The target was a response regulator receiver domain-containing protein from Aureimonas. The site lay toward its C-terminal end, where a short strand and neighbouring helices offer exposed backbone, nonpolar patches and several arginines.

Target sequence: MIESPHLSGLAVLLVEDDPLIAGDTLEALEERGIAVTLARTFEEGRQAVERQRFQAAVIDIGLDEDRDALPLADTLQAAGVPFLFHTGLGERSALRSRFPRAPVCRKPCRPFHVVEGLRTVLAAAGRRSLAA

Starting antibody Fv: VH: EVQLVESGAEVKKPGSSVKVSCMASGGISDSIAFSWVRQAPGQGLEWMGGIIPFLEYANYAQKFQGRVTITADASTSTVYMELSSLRSEDTAVYYCARSRFVERSGRYSNELDVWGQGTTVTVSS VL: QSALTQPASLSGSPGQSITISCSGSSSDIGAFNGVSWYQQHPGKAPKLIIYDFTKRPSGVSDRLSGSKSGTTASLTISGLQAEDEADYYCSSTDPNYVYVFGGGTKLTVL

Predicted structure:
């Protein structure tokens, strides 16, 4: 168990349909004491958000051929839930324009860079809450 | 053996913008993050903001929020800092500096281990 | 304003040891925030001399050492030499990589 006092006990949504990537990412997050809810589809992610509060989310873009996770990201942004993208998209300027505060961990990336991205958005969210 | 090479000195009028570049000789990789730190004449070091290029994420000191933009271009191994609405108080030496990702901790290190030579920006009418 | 407090100036004679303090709150110098020290000679960029409270980068003299006690970090320079005359800054970082610098200490070697 890697000790991560800033992350331990947090609830995080992971939206990822690739079982190997999901497994590696899940392991890295759980090693830090994070309670992970895995959604393999956009609809599972949407349902998870309706049933539970999350402190942060990791979202794969392009999850389904005819759907993606952008509507979920819109919902999370409106609810003030910080998130980052873990994606293989080559062109990301529109993503960056629409979600300027969300880090993008481009696949292939190492699971601990996803953890670093989570740490970054959680710290930024806490700072914004204190300033208000 | 990384070196950070900044662009040359600038003389600017109040109200204009300046864009300083910082080229990293070792490239921009998933192991490197950058900060911009300025120093007004006779004053101390002041952190302005930084970027984690692999996460495509920039963060800024509250004092500069809205006036500073930090970007990175991996294809040219260059980080940029743009400061807008310049005032005489912005006269300073602007340093870029880097930190490295430490795999054992799973995070970028706190220390700034390599610094550019500094870029003098003078704001005068 | 979160501040790391350093004395504005210190002086010492050649051969003496001198200690520069860097004090902050527990949120600035907590268990998870390492303190770094930078040396800056006139007209030069800062140079990292200590990181993570006590660690020395390769090429930095063993006359320079760092320590921590509570919410105070310290830089000790033993066997003072003329080349040690410089400005010294401590720094810490919050978890989101927002850096805070101390106000700096001007060290004069008399």
């Amino acid at each position: 168990m890697i000790e991560s006092p800033h992350l331990s006990g947090l609830a995080v949504l992971l939206v990822e349909d690739d079982p190997l990537i999901a497994g590696d990412t899940l392991e890295a997050l759980e090693e830090r004491g994070i309670a992970v809810t895995l959604a393999r589809t956009f609809e599972e992610g949407r349902q998870a958000v309706e049933r539970q509060r999350f402190q942060a989310a990791v979202i794969d873009i392009g999850l389904d051929e005819d759907r993606d996770a952008l509507p979920l990201a819109d919902t999370l942004q409106a609810a003030g839930v910080p998130f980052l993208f873990h994606t293989g998209l080559g062109e990301r300027s529109a993503l960056r324009s629409r979600f300027p505060r969300a880090p993008v961990c481009r696949k292939p990336c190492r699971p601990f860079h996803v953890v670093e991205g989570l740490r970054t958005v959680l710290a930024a969210a806490g700072r914004r809450s204190l300033a208000a | 053996e990384v070196q950070l090479v900044e662009s040359g000195a600038e003389v600017k009028k109040p109200g204009s913008s300046v864009k300083v570049s910082c080229m990293a000789s070792g490239g921009i990789s998933d192991s490197i993050a950058f900060s911009w730190v300025r120093q007004a004449p006779g004053q101390g070091l002041e952190w302005m903001g930084g970027i984690i290029p692999f996460l495509e994420y920039a963060n800024y000191a509250q004092k500069f929020q809205g006036r500073v933009t930090i970007t990175a271009d991996a294809s040219t191994s260059t980080v940029y800092m743009e400061l807008s609405s310049l005032r005489s108080e912005d006269t300073a030496v602007y340093y870029c500096a880097r930190s490295r990702f430490v795999e054992r901790s799973g995070r970028y290190s706190n220390e700034l281990d390599v610094w550019g030579q500094g870029t003098t920006v003078t704001v005068s009418s | 304003q979160s501040a790391l407090t350093q004395p504005a100036s210190l002086s010492g004679s050649p051969g003496q040891s001198i200690t520069i303090s860097c004090s902050g709150s527990s949120s600035d110098i907590g268990a998870f925030n390492g303190v770094s020290w930078y040396q800056q000679h006139p007209g030069k960029a800062p140079k990292l001399i200590i990181y993570d409270f006590t660690k020395r980068p390769s090429g930095v003299s063993d006359r320079l050492s760092g320590s921590k006690s509570g919410t105070t970090a310290s830089l000790t320079i033993s066997g003072l030499q003329a080349e040690d005359e410089a400005d010294y800054y401590c720094s810490s970082t919050d978890p989101n990589y927002v850096y805070v610098f101390g106000g700096g200490t001007k060290l004069t070697v008399l």

All the structures and binding outcomes here came from a model, and none was measured. Numbering is sequential along each chain. Antibody positions carry H: for heavy or L: for light, and residues without a prefix belong to the target.

Round 1 made two substitutions in CDR-H2, L to N at position H:55 and Y to H at position H:57. The leucine lay against C105, E116 and G117 and shared a backbone hydrogen bond with V104, while the tyrosine rested on P103 and T120. Predicted binding was greatly reduced from the start, and no reliable pose emerged. More polar side chains probably covered this patch poorly, though either could have been responsible.

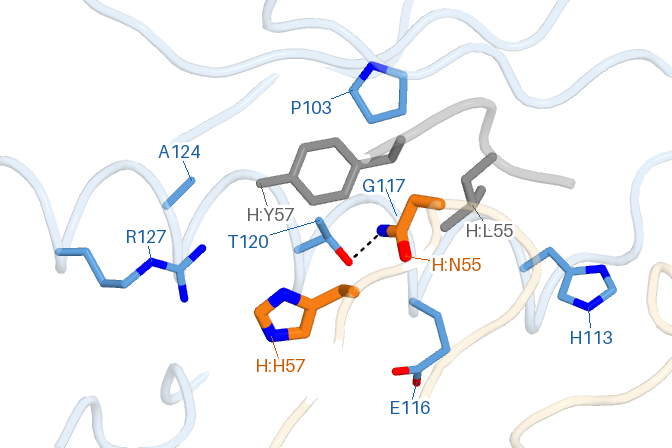
L to N at H:55 and Y to H at H:57 near P103, G117 and T120, with old side chains gray, new ones orange and target residues blue. These views use one predicted model apiece and draw its polar contacts as dashes; the text counts only contacts that most of the models share.

Round 2 went back to the starting design with Y to S at position H:108 and P to G at position L:95. These residues had leaned on E116 and H6, respectively. Predicted binding improved, making this the best design so far. The pose shifted: the serine hydrogen-bonded to E116, H:L55 lost touch with that glutamate, and the glycine made no lasting contact. A small hydroxyl plausibly suited the carboxylate better than a ring, although a more flexible CDR-L3 may also have helped.

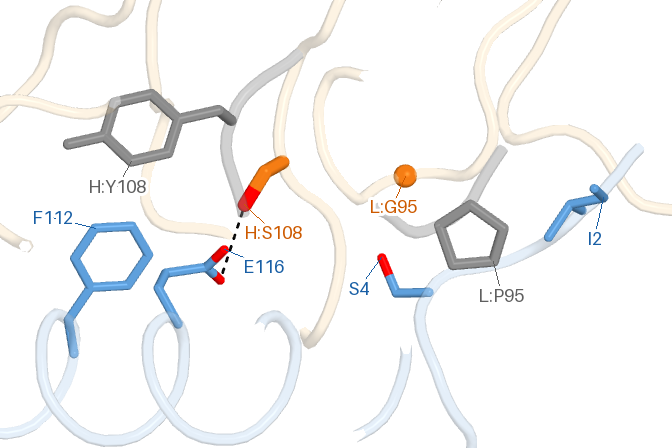
Y to S at H:108 and P to G at L:95 with I2, S4, F112 and E116, the old binder overlaid on the new pose.

Round 3 introduced D to K at position H:30 and S to Y at position L:26. The aspartate, in CDR-H1, paired with R110 and met H113 through packing and a backbone hydrogen bond; the serine had no regular partner. The calculation strongly disfavored the pair and could not place the antibody reliably. Putting a positive charge beside R110 seemed the likelier cause.

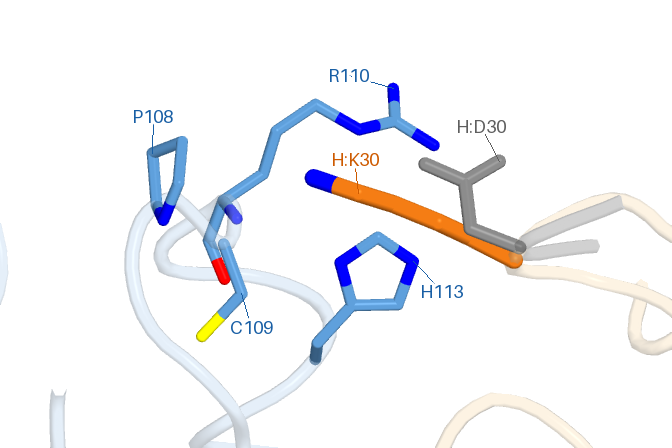
D to K at H:30 near R110 and H113, the variant overlaid on the earlier pose.

Round 4 combined I to Y at position H:52, which grazed T120, with E to F at position H:103, which lay against F112. Predicted binding fell far below the best design so far. With no dependable pose, I could only suspect crowding by the rings or the loss of an acid near several arginines.

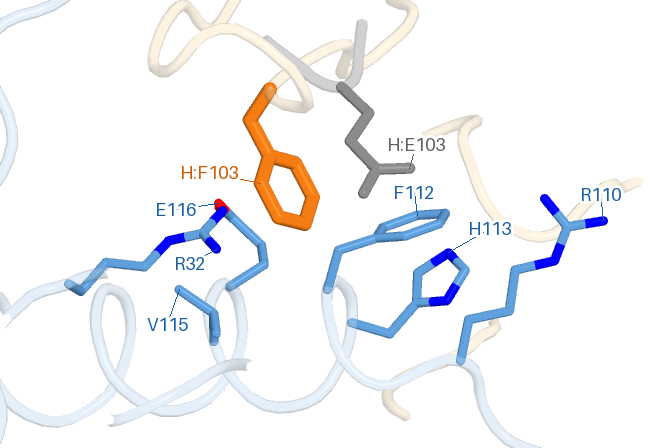
E to F at H:103 near R32, R110 and F112.

Round 5 brought F to M at position H:54, N to G at position L:33 and G to R at position L:34. The phenylalanine covered H113 and E116, the asparagine touched E3, and the glycine had no stable contact. Predicted binding was reduced. In a shifted pose, the methionine met C109 and H113, the new glycine made no lasting contact, and the arginine paired with E3. That salt bridge perhaps could not offset losing a flat ring against the helix.

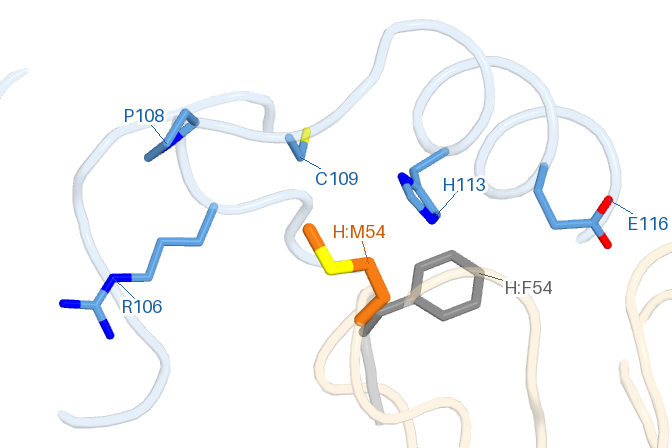
F to M at H:54 near C109, H113 and E116.

Round 6 tested Y to L at position H:57, on P103 and T120, with V to T at position H:102, which had no consistent partner. The variant was strongly disfavored by the calculation, and its pose was uncertain. Suspicion fell on the lost tyrosine, since aromatic rings stack well against proline.

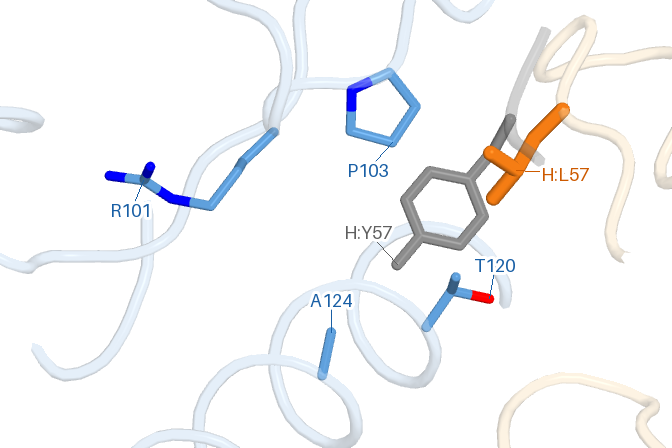
Y to L at H:57 near P103 and T120.

Round 7 made S to D at position H:31, R to I at position H:107 and D to L at position L:94. The serine just reached R110, the arginine brushed M1, and the aspartate formed a salt bridge with R127. The calculation favored the trio, which became the best design so far. The new aspartate skimmed F112, the isoleucine settled on E3 and S4, and the leucine made a backbone hydrogen bond to R127. Elsewhere, L:V98 came against R127 and H:E56 traded R92 for R106. A less positive heavy chain may have suited this arginine-rich surface, but no substitution could be credited alone.

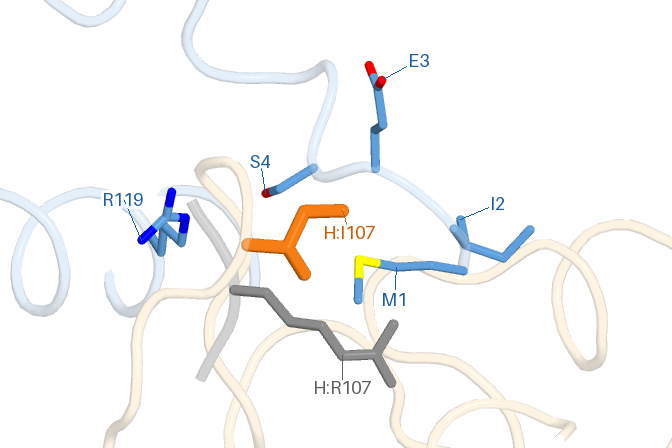
R to I at H:107 near M1, E3, S4 and R119.

Round 8 paired Y to L at position H:57 with G to F at position H:106. The tyrosine still lay on P103 and T120, and the glycine's backbone hydrogen-bonded to R119. Predicted binding dropped sharply, leaving no trustworthy pose. Leucine at H:57 had now fared badly with two different partners, though a bulky replacement for glycine could also have distorted CDR-H3.

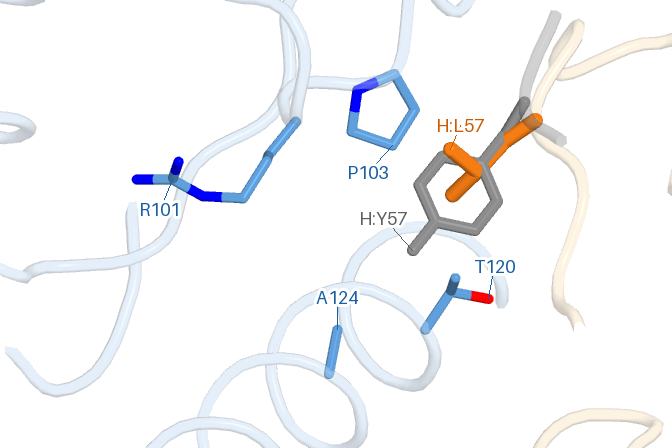
Y to L at H:57 with R101, P103, T120 and A124.

Round 9 changed F to S at position H:54, over H113 and E116, and F to Y at position H:101, over F112 and E116. A large reduction in predicted binding followed. The serine only grazed V104, C105, R106 and H113, whereas the tyrosine kept the old contacts and added H113. Lost packing at H:54 was the simpler explanation, although the added hydroxyl at H:101 might have carried its own cost.

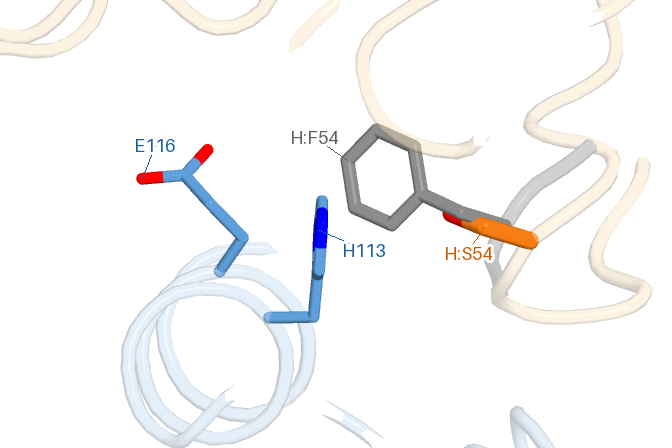
F to S at H:54 beside H113 and E116.

Round 10 altered CDR-L1, with G to N at position L:30, which had no regular contact, and F to A at position L:32, which rested on P5 and H6. Predicted binding was essentially unchanged, and the round 7 design was kept. Neither new residue held on to the target, suggesting that the ring's contact with the N-terminal segment was worth little.

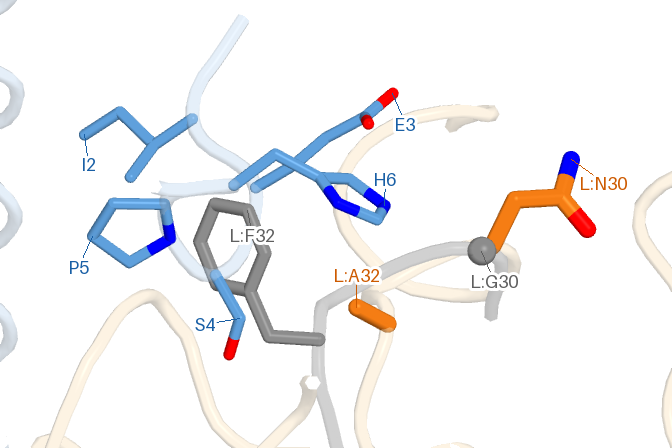
G to N at L:30 and F to A at L:32 near P5 and H6.

Round 11 tried Y to I at position H:57, on P103 and T120, and F to V at position L:53, on I2. The calculation disfavored this by a wide margin. The isoleucine kept P103 but lost T120, and the valine no longer held I2. Tyrosine's reach across both residues may have mattered more than hydrophobicity alone.

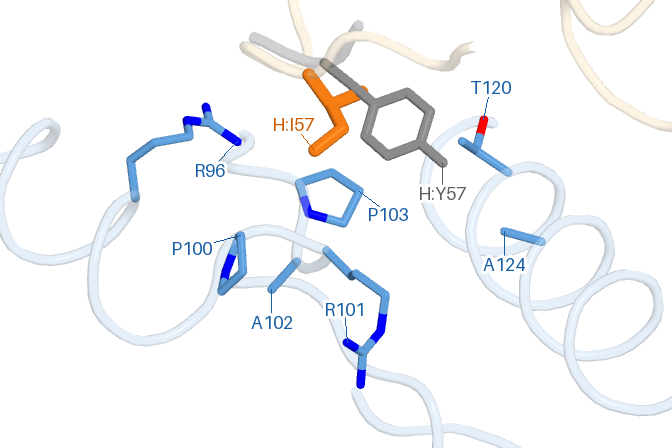
Y to I at H:57 near P103 and T120.

Round 12 made L to V at position H:55 and F to D at position L:32. The leucine sat against G117 with its backbone bonded to V104, and the phenylalanine touched P5 and H6. Predicted binding was much reduced, with no convincing pose. Since the L:32 ring had seemed dispensable, the shorter valine was my main suspect, though the new charge could not be excluded.

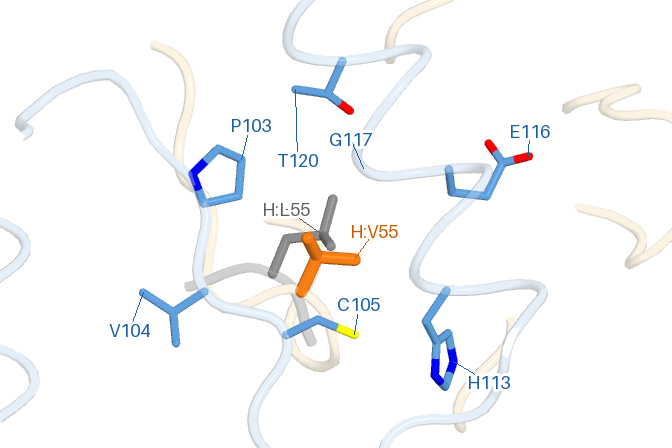
L to V at H:55 near V104, C105 and G117.

Round 13 involved F to Y at position L:32, on P5 and H6, and V to I at position L:98, on R127. The calculation showed no real preference, so the best design so far stood. The pose moved, the tyrosine retained only P5, and the isoleucine let go of R127. These contacts appeared to be loosely constrained.

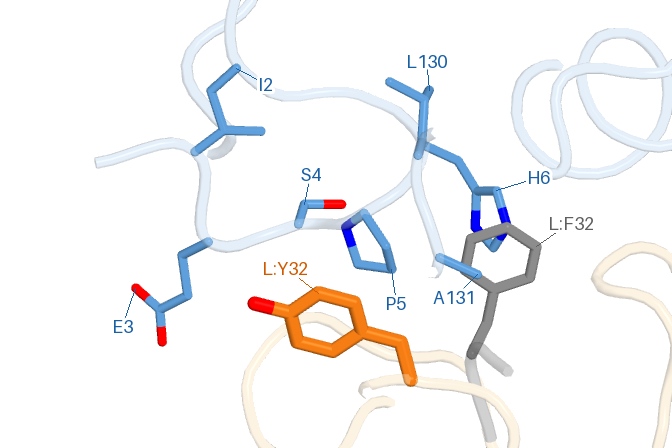
F to Y at L:32 near P5 and H6.

Round 14 introduced L to K at position H:55, by V104 and G117, and S to D at position H:108, the hydrogen-bond partner of E116. The pair was heavily disfavored by the calculation and gave no reliable pose. Either could explain it: lysine brought charge to a packed position, and aspartate would be expected to repel E116.

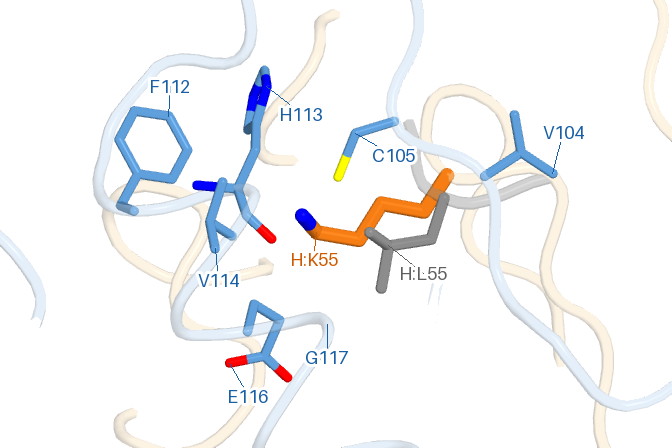
L to K at H:55 near V104, E116 and G117, the variant overlaid on the earlier pose.

Round 15 made F to I at position H:101, against F112 and E116, and A to V at position L:31, which brushed I2. Predicted binding improved, and this became the best design so far. The isoleucine kept both contacts, the valine had no steady partner, and H:E56 returned from R106 to R92. An aliphatic side chain may have fitted H:101 more comfortably, but the contacts did not clearly explain the gain.

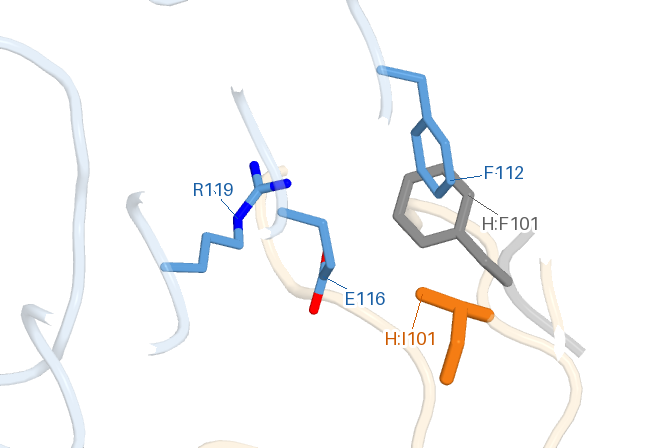
F to I at H:101 near F112, E116 and R119.

Round 16 combined L to M at position H:55, F to H at position L:32 and G to F at position L:95. The leucine still met V104 and G117, the phenylalanine now had no lasting contact, and the glycine skimmed A123 and R127. Predicted binding was greatly reduced. The methionine kept the V104 bond and spread onto P103, C105, H113 and E116, the histidine grazed S4 and H6, and the new phenylalanine pressed on I2, A123 and R127. Meanwhile H:F54 lost E116, H:E56 lost V104, and L:L94 lost its hydrogen bond to R127. The new side chains may have disturbed their neighbours' fit.

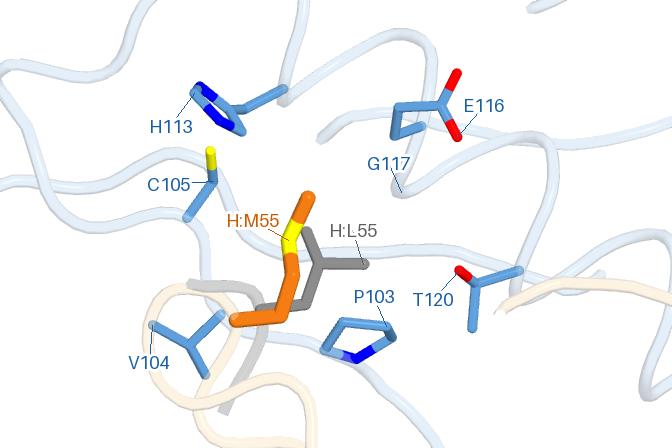
L to M at H:55 near P103, V104, C105 and G117.

Round 17 tested L to A at position H:55, by V104 and G117, with V to F at position L:98, on R127. The calculation strongly disfavored the variant and found no dependable pose. Alanine probably left a gap over G117, though the larger residue at L:98 might also have interfered.

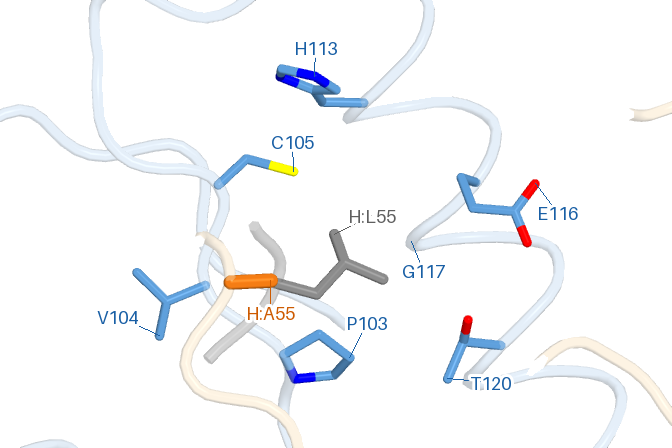
L to A at H:55 near V104 and G117, the variant overlaid on the earlier pose.

The best design overall came from round 15 and carried the substitutions of rounds 2, 7 and 15. Its predicted binding was greatly improved over the start, and its interface was modelled with confidence.

Final antibody Fv: VH: EVQLVESGAEVKKPGSSVKVSCMASGGISDDIAFSWVRQAPGQGLEWMGGIIPFLEYANYAQKFQGRVTITADASTSTVYMELSSLRSEDTAVYYCARSRIVERSGISSNELDVWGQGTTVTVSS VL: QSALTQPASLSGSPGQSITISCSGSSSDIGVFNGVSWYQQHPGKAPKLIIYDFTKRPSGVSDRLSGSKSGTTASLTISGLQAEDEADYYCSSTLGNYVYVFGGGTKLTVL

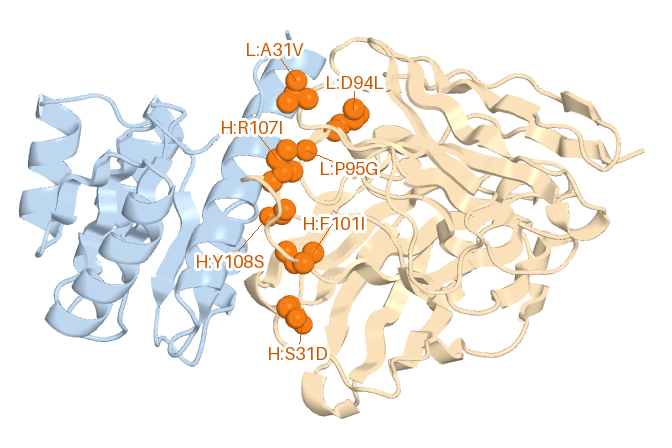
The whole final complex, target pale blue and binder pale orange, with side chains that differ from the start as orange spheres.

For this target, the predictions favored an intact CDR-H2: phenylalanine at H:54 over H113 and E116, leucine at H:55 against G117 with its backbone bonded to V104, and tyrosine at H:57 across P103 and T120. Every variant replacing one of these was disfavored, although each also carried other substitutions.

Around that core, the favored design placed a branched nonpolar residue at H:101 on F112 and offered E116 hydroxyls from H:S108 and L:Y97. Acids met the arginines, with H:D30 at R110, H:E56 at R92 and R96, and H:E103 at R32 and R119. Backbone hydrogen bonds ran from H:G106 to R119 and from L:L94 to R127, while the CDR-L1 contacts with P5 and H6 seemed optional. The calculations argued for avoiding positive charge beside R110, negative charge beside E116, and bulky rings in place of the glycines at H:106 and L:95.